Scientist: The binder covers a face of beta strands and flanking loops on a glyoxalase-like domain-containing protein from Actinomycetes.

The target sequence is: MVRGSRLDQVCVDVPASAFDGEVAFWSTLLDGWESRPGSRAEFHVVEPPPGLPVRLLLQRLDEERPASAHLDLACADVPATRARHEEFGAAFVAAFPGWTAMRDPAGGTYCLTTRAPATGGRRG

The starting design, a helical minibinder of 81 residues, is: DPLEEQEFLARKALQMAGSDEEADLLRALLRRARRHARAVDEGAPREEIESARRDTLEFLERYKGRAEDLADLYRFIKATS

What is that surface like?

Colleague: The target offers a nonpolar patch around Val93, Phe96 and Trp99, a polar spot at His70 and Asp72, and charged loops bearing Arg40, Glu42, Asp62, Glu63 and Arg65. Binder helix 1 lies across the strands, with helix 2 by the charged loops and helix 4 by the nonpolar patch. All structures and outcomes here are computed predictions, so real binding may differ. Each mutant is compared with the template, the best design so far.

Scientist: What happens with K12S/G18H/D69V?

Colleague: Predicted binding is greatly reduced, and the binder cannot be placed reliably. In the template, Lys12 on helix 1 forms a salt bridge with the target's Asp72 and a hydrogen bond with its His70. The binder's Asp69, on helix 4, hydrogen-bonds to target Trp99, while its loop residue Gly18 is peripheral. With all three changed together, no single mutation can be blamed.

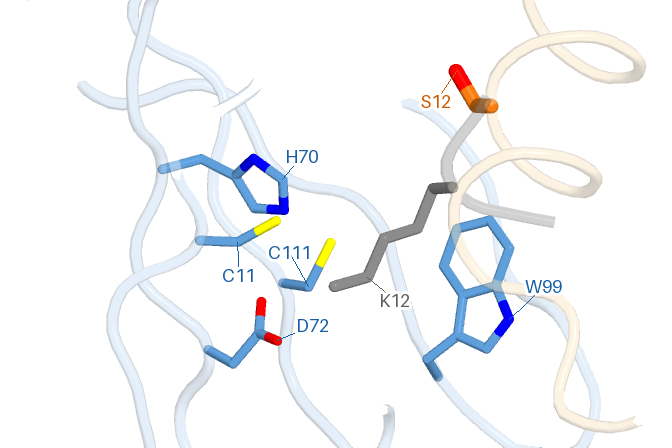
K12S, with the old side chain in gray, the new one in orange, and target residues including His70, Asp72 and Trp99 in blue. The close-ups each come from a single predicted structure, whose polar contacts are dashed; the discussion ignores those that don't recur across predictions.

Scientist: And A13I, in helix 1?

Colleague: It is predicted to bind far worse, again without a dependable placement. The binder's Ala13 only grazes target Trp99. A branched isoleucine may need more room than this position offers.

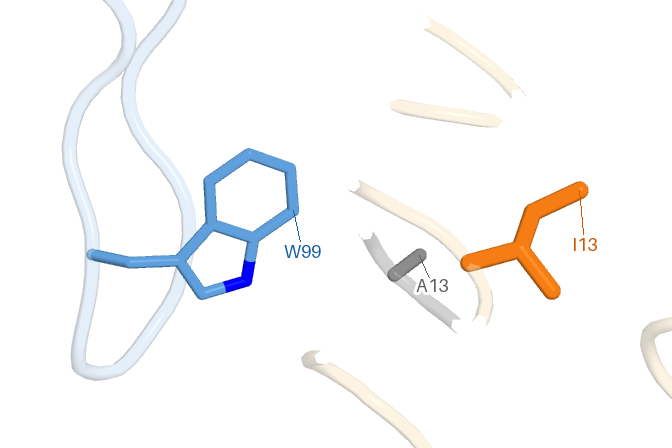
A13I laid onto the earlier design's pose, beside target Trp99.

Scientist: How does E5M fare, near the start of that helix?

Colleague: It comes out far ahead in the prediction and becomes the template. Glu5 lies against target Val93 and pairs with Arg103; methionine keeps only the Val93 contact. Further along, binder Leu14 trades a backbone hydrogen bond to target Arg40 for contact with Glu42 and Phe43, and binder Gln15 gains a hydrogen bond to target Gln9. A nonpolar side chain probably suits Val93 better and lets the helix settle.

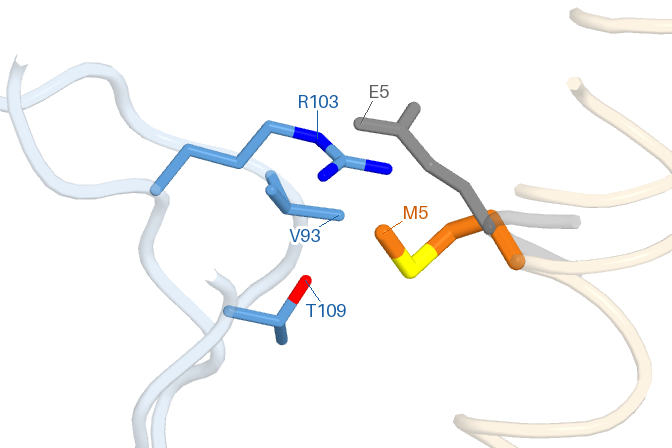
E5M with target Val93, Arg103 and Thr109.

Scientist: What about L73V, in helix 4?

Colleague: That mutant underperforms badly in silico. Leu73 rests against the ring of target Phe96, which the shorter valine hardly reaches. Binder Leu14 also loses target Glu42 and Phe43, suggesting that leucine's reach at position 73 helps seat the binder as a whole.

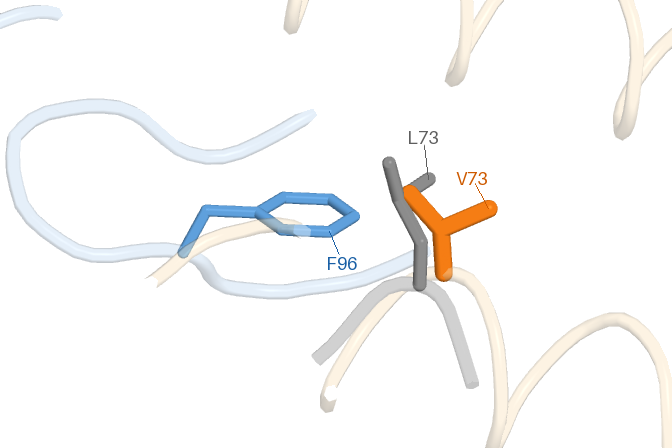
L73V beside target Phe96.

Scientist: Back in helix 1, what does E7L do?

Colleague: It is predicted to improve binding, and joins E5M in the template. Glu7 pairs with target Arg65 but also sits near the negatively charged Glu63. Leucine merely brushes Glu63, so relief of repulsion is a likelier reason than new packing. The salt bridges rearrange too: binder Glu4 takes over target Arg65, and binder Arg11 switches from target Asp13 to Glu63.

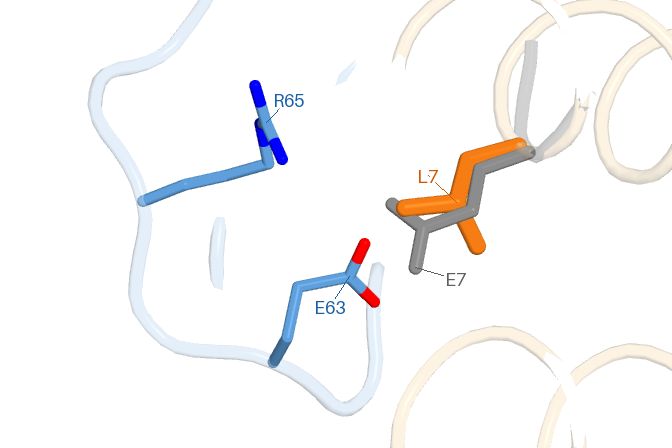
E7L with target Glu63 and Arg65.

Scientist: And the charge reversal D41R, in helix 2?

Colleague: Predicted binding is essentially unchanged, so the template stays. Neither side chain makes a lasting contact with the target here. Binder Phe76 picks up target Ala94, with no evident benefit.

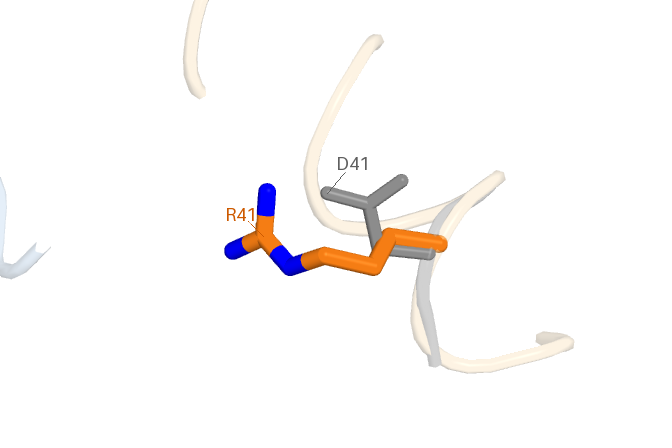
D41R, with no target residue close enough to be drawn.

Scientist: What does an aromatic ring do in A13Y?

Colleague: It is predicted to impair binding severely. Tyrosine reaches target Phe96 and Trp99, but binder Asp69 loses both, and binder Glu68 loses target Pro97. The ring seems to crowd helix 4 away. Together with A13I, this suggests that position 13 needs to stay small.

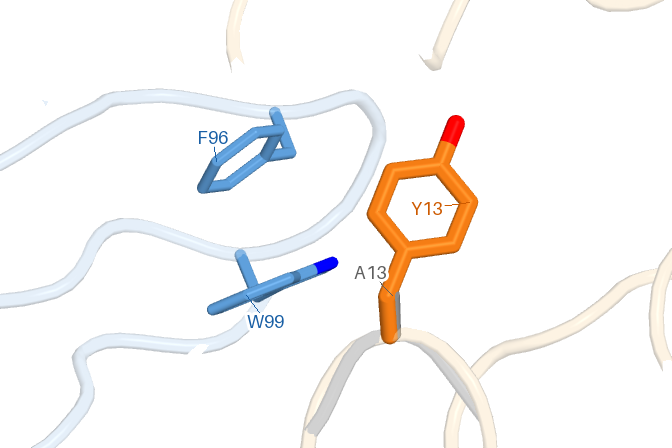
A13Y with target Phe96 and Trp99.

Scientist: How about D69S, in helix 4?

Colleague: It comes out level in the prediction and is not kept. Serine gives up aspartate's hydrogen bond to target Trp99 and only skims Phe96 and Pro97. That bond therefore looks dispensable, and its loss alone is unlikely to explain A13Y.

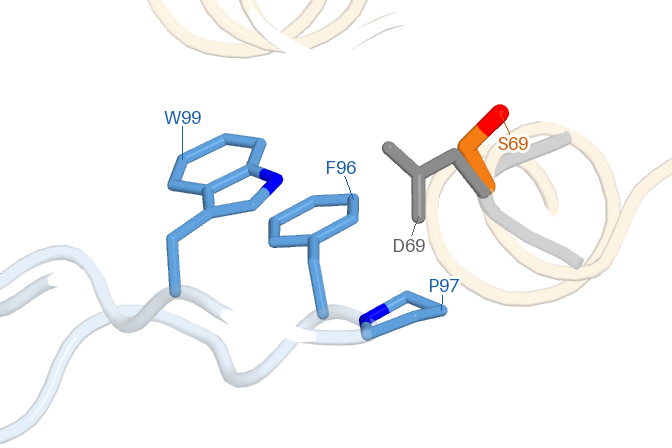
D69S with target Phe96, Pro97 and Trp99.

Scientist: What is the prediction for K12L?

Colleague: The mutant falls far behind, with no trustworthy bound arrangement. Lysine lays its hydrocarbon stem along target Trp99 and Cys111 and offers its charged tip to His70 and Asp72. Leucine could mimic the stem, but would presumably leave that polar spot without a partner.

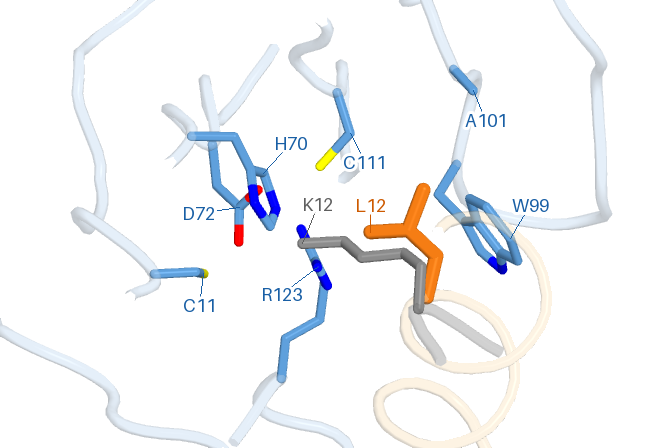
K12L amid target residues including His70, Asp72, Trp99 and Cys111.

Scientist: And K12V at the same position?

Colleague: Predicted binding is sharply reduced here too. Valine does retain contact with target Trp99 and Cys111, but the bonds to His70 and Asp72 vanish, as does the one between binder Gln15 and target Gln9. Nonpolar contact alone is apparently not enough at position 12.

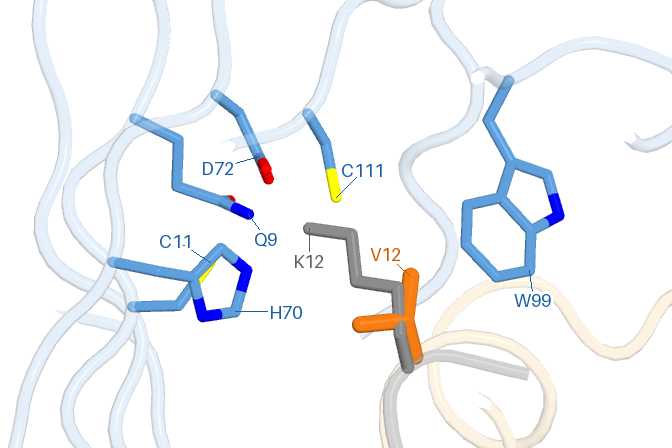
K12V amid target residues including Gln9, His70, Asp72 and Trp99.

Scientist: Where does E68W, in helix 4, land?

Colleague: Far behind the template in the prediction. Glu68 leans on target Pro97, whereas tryptophan finds no stable partner, and the neighbouring binder Asp69 lets go of target Phe96 and Trp99. New contacts with target Arg65 across the interface hint that the bulky ring tilts the binder.

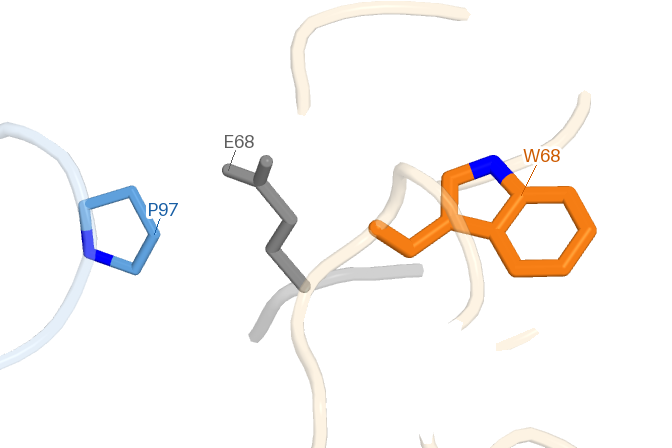
E68W beside target Pro97.

Scientist: What about L30V/D69S/D72V, spanning helices 2 and 4?

Colleague: This mutant outperforms the template in silico, and all three mutations are carried forward. The binder's own Asp72 becomes a valine that still lies against target Phe96, plausibly a better neighbour for an aromatic ring. Val30 comes just within reach of target Asp62, and Ser69 again forgoes the bond to target Trp99. Binder Leu9, Arg11 and Lys12 gain interactions with target Val93, Asp62 and His70, respectively. D69S alone is neutral, but the credit cannot be divided further.

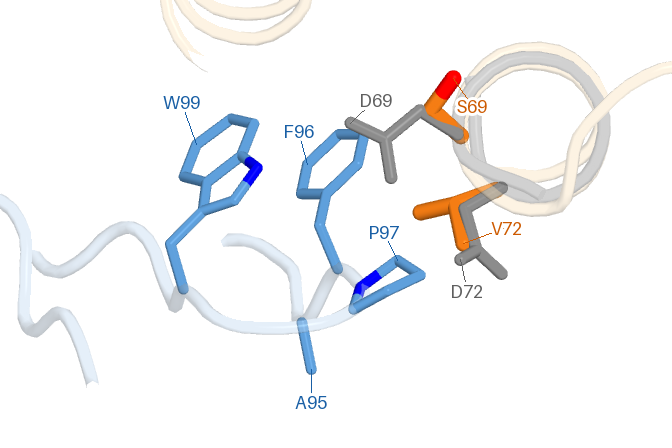
D69S/D72V with target Ala95, Phe96, Pro97 and Trp99.

Scientist: How does M16F do, in helix 1?

Colleague: It is predicted to bind about equally well, so methionine stays. Either side chain sits against target Trp99, which seems to accept both shapes. Binder Met5 gains contact with target Arg103, while binder Gln15 loses its bond to target Gln9.

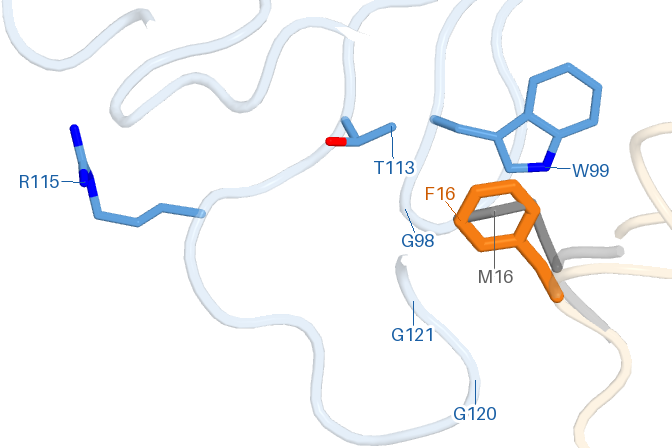
M16F with target residues including Gly98, Trp99 and Thr113.

Scientist: And R31H, in helix 2?

Colleague: There is no real change in predicted binding, and it is not adopted. Both residues make only glancing contact with target Asp62. Binder Arg38 loses an attraction to target Glu63 but also a repulsion from Arg65, which may cancel out.

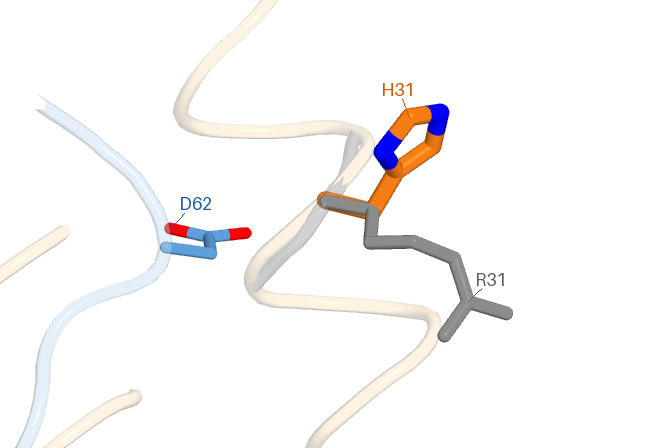
R31H beside target Asp62.

Scientist: What follows from Q15P, in helix 1?

Colleague: It is predicted to bind worse. Gln15 hydrogen-bonds to target Gln9 and lies across Phe43 and Leu57; proline keeps only Phe43. Salt bridges to target Asp62 and Glu63 are lost as well. Proline lacks a backbone amide hydrogen, so it may also distort the helix.

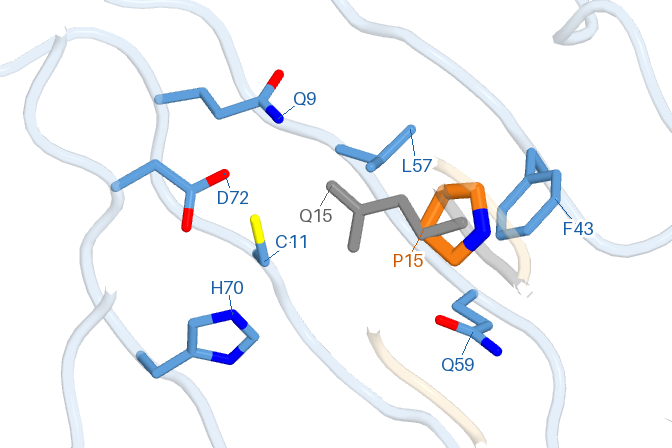
Q15P with target residues including Gln9, Phe43 and Leu57.

Scientist: And next door, L14A?

Colleague: That underperforms in silico. Leu14 covers target Glu42 and Phe43, and alanine holds on to neither. Binder Arg11 also loses its bonds to target Gln59 and Asp62, and binder Gln15 its bond to target Gln9, so the leucine may brace its polar neighbours.

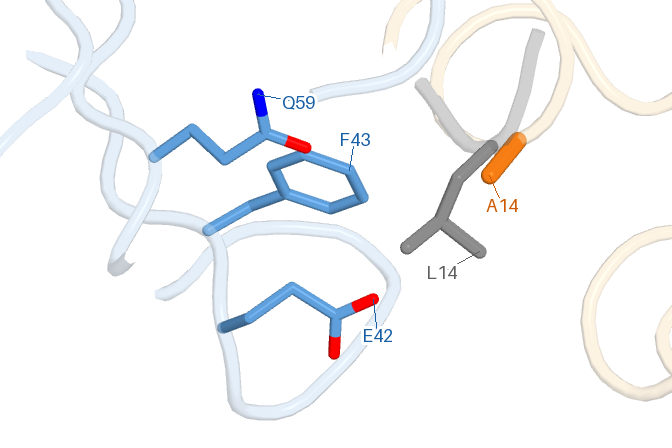
L14A with target Glu42, Phe43 and Gln59.

Scientist: How does L9F/Q15Y/D41R compare?

Colleague: Predicted binding is much reduced. Phe9, on helix 1, keeps leucine's contacts with target Val93, Phe96 and Trp99 and adds Ala94 and Ala101. Tyr15 preserves glutamine's partners, while Arg41 loses the salt bridge that Asp41 makes with target Arg65 in this template. Binder Met5 and Lys12 no longer fit closely against target Val93 and His70, respectively. The larger Phe9 might wedge the helix outward, though this mutant cannot single it out.

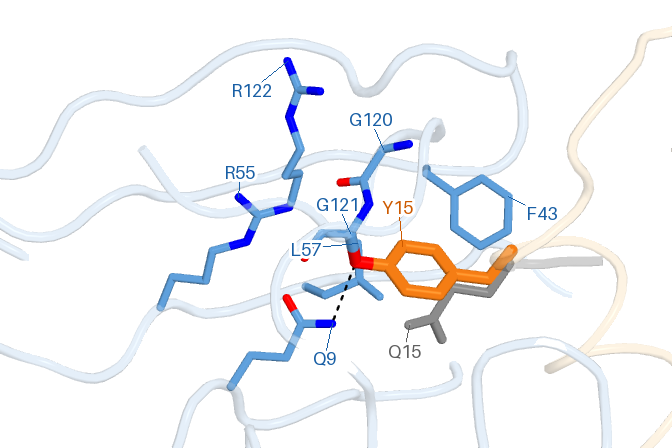
Q15Y with target residues including Gln9, Phe43, Arg55 and Leu57.

Scientist: What does L9E do by itself?

Colleague: It is predicted to impair binding greatly, and no reliable complex emerges. Leu9 nestles among target Val93, Phe96 and Trp99. Burying a carboxylate there would probably strip away its water with little in return.

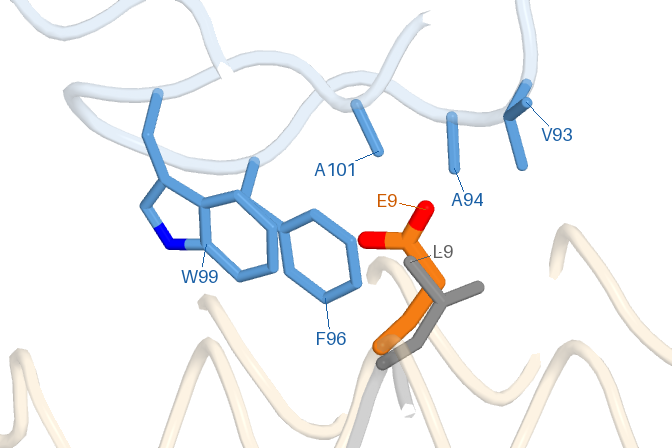
L9E laid onto the earlier design's pose, with target residues including Val93, Phe96 and Trp99.

Scientist: And Q15Y/M16F/D41R?

Colleague: It roughly ties with the template in silico and is not kept. Tyr15 retains glutamine's partners and adds a hydrogen bond to target Arg55, and Phe16 touches target Thr113 as well as Trp99. Against that, binder positions 38 and 41 lose their salt bridges. Since Q15Y and D41R are tolerated here, L9F is the likelier cause of the drop with L9F/Q15Y/D41R, though M16F clouds the comparison.

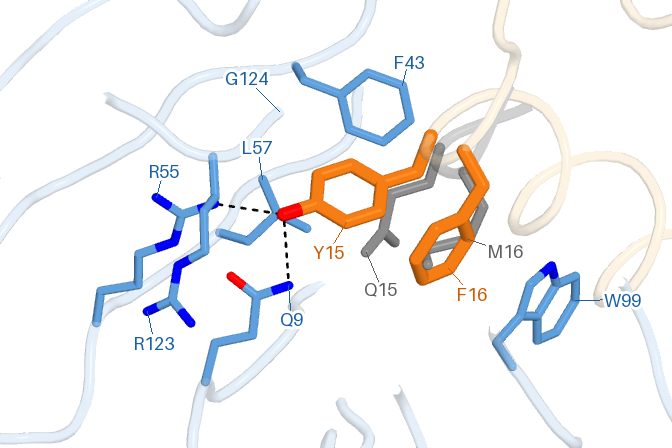
Q15Y/M16F with target residues including Gln9, Phe43, Arg55 and Trp99.

Scientist: Which design is best overall?

Colleague: The one carrying E5M/E7L/L30V/D69S/D72V, which has a confidently modelled interface and is predicted to bind far better than the start.

Its sequence is: DPLEMQLFLARKALQMAGSDEEADLLRALVRRARRHARAVDEGAPREEIESARRDTLEFLERYKGRAESLAVLYRFIKATS

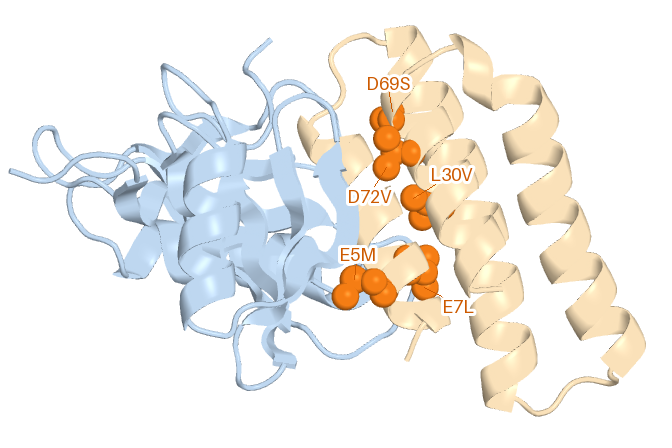
The whole final complex, with the target in pale blue, the binder in pale orange, and side chains that differ from the start as orange spheres.

Scientist: So what does this target want from a binder?

Colleague: The predictions favor an interface carried by helix 1, with lysine at position 12 reaching the target's His70 and Asp72. Around it they favor nonpolar side chains of fitting size: binder Met5, Leu9 and Leu73 on the target's patch of Val93, Phe96 and Trp99, binder Leu14 against target Phe43, and a small alanine at 13. Position 16 accepts methionine or phenylalanine. Position 15 suits a hydrogen-bonding glutamine or, at least in one combination, tyrosine. An uncharged residue at 7 is preferred near target Glu63, and valines at binder positions 30 and 72 are favored as a set with Ser69.

The predictions argue against replacing the binder's Lys12, shortening its Leu14 or Leu73, adding bulk at 13 or 68, putting proline at 15, or placing a negative charge, and possibly a large ring, at 9.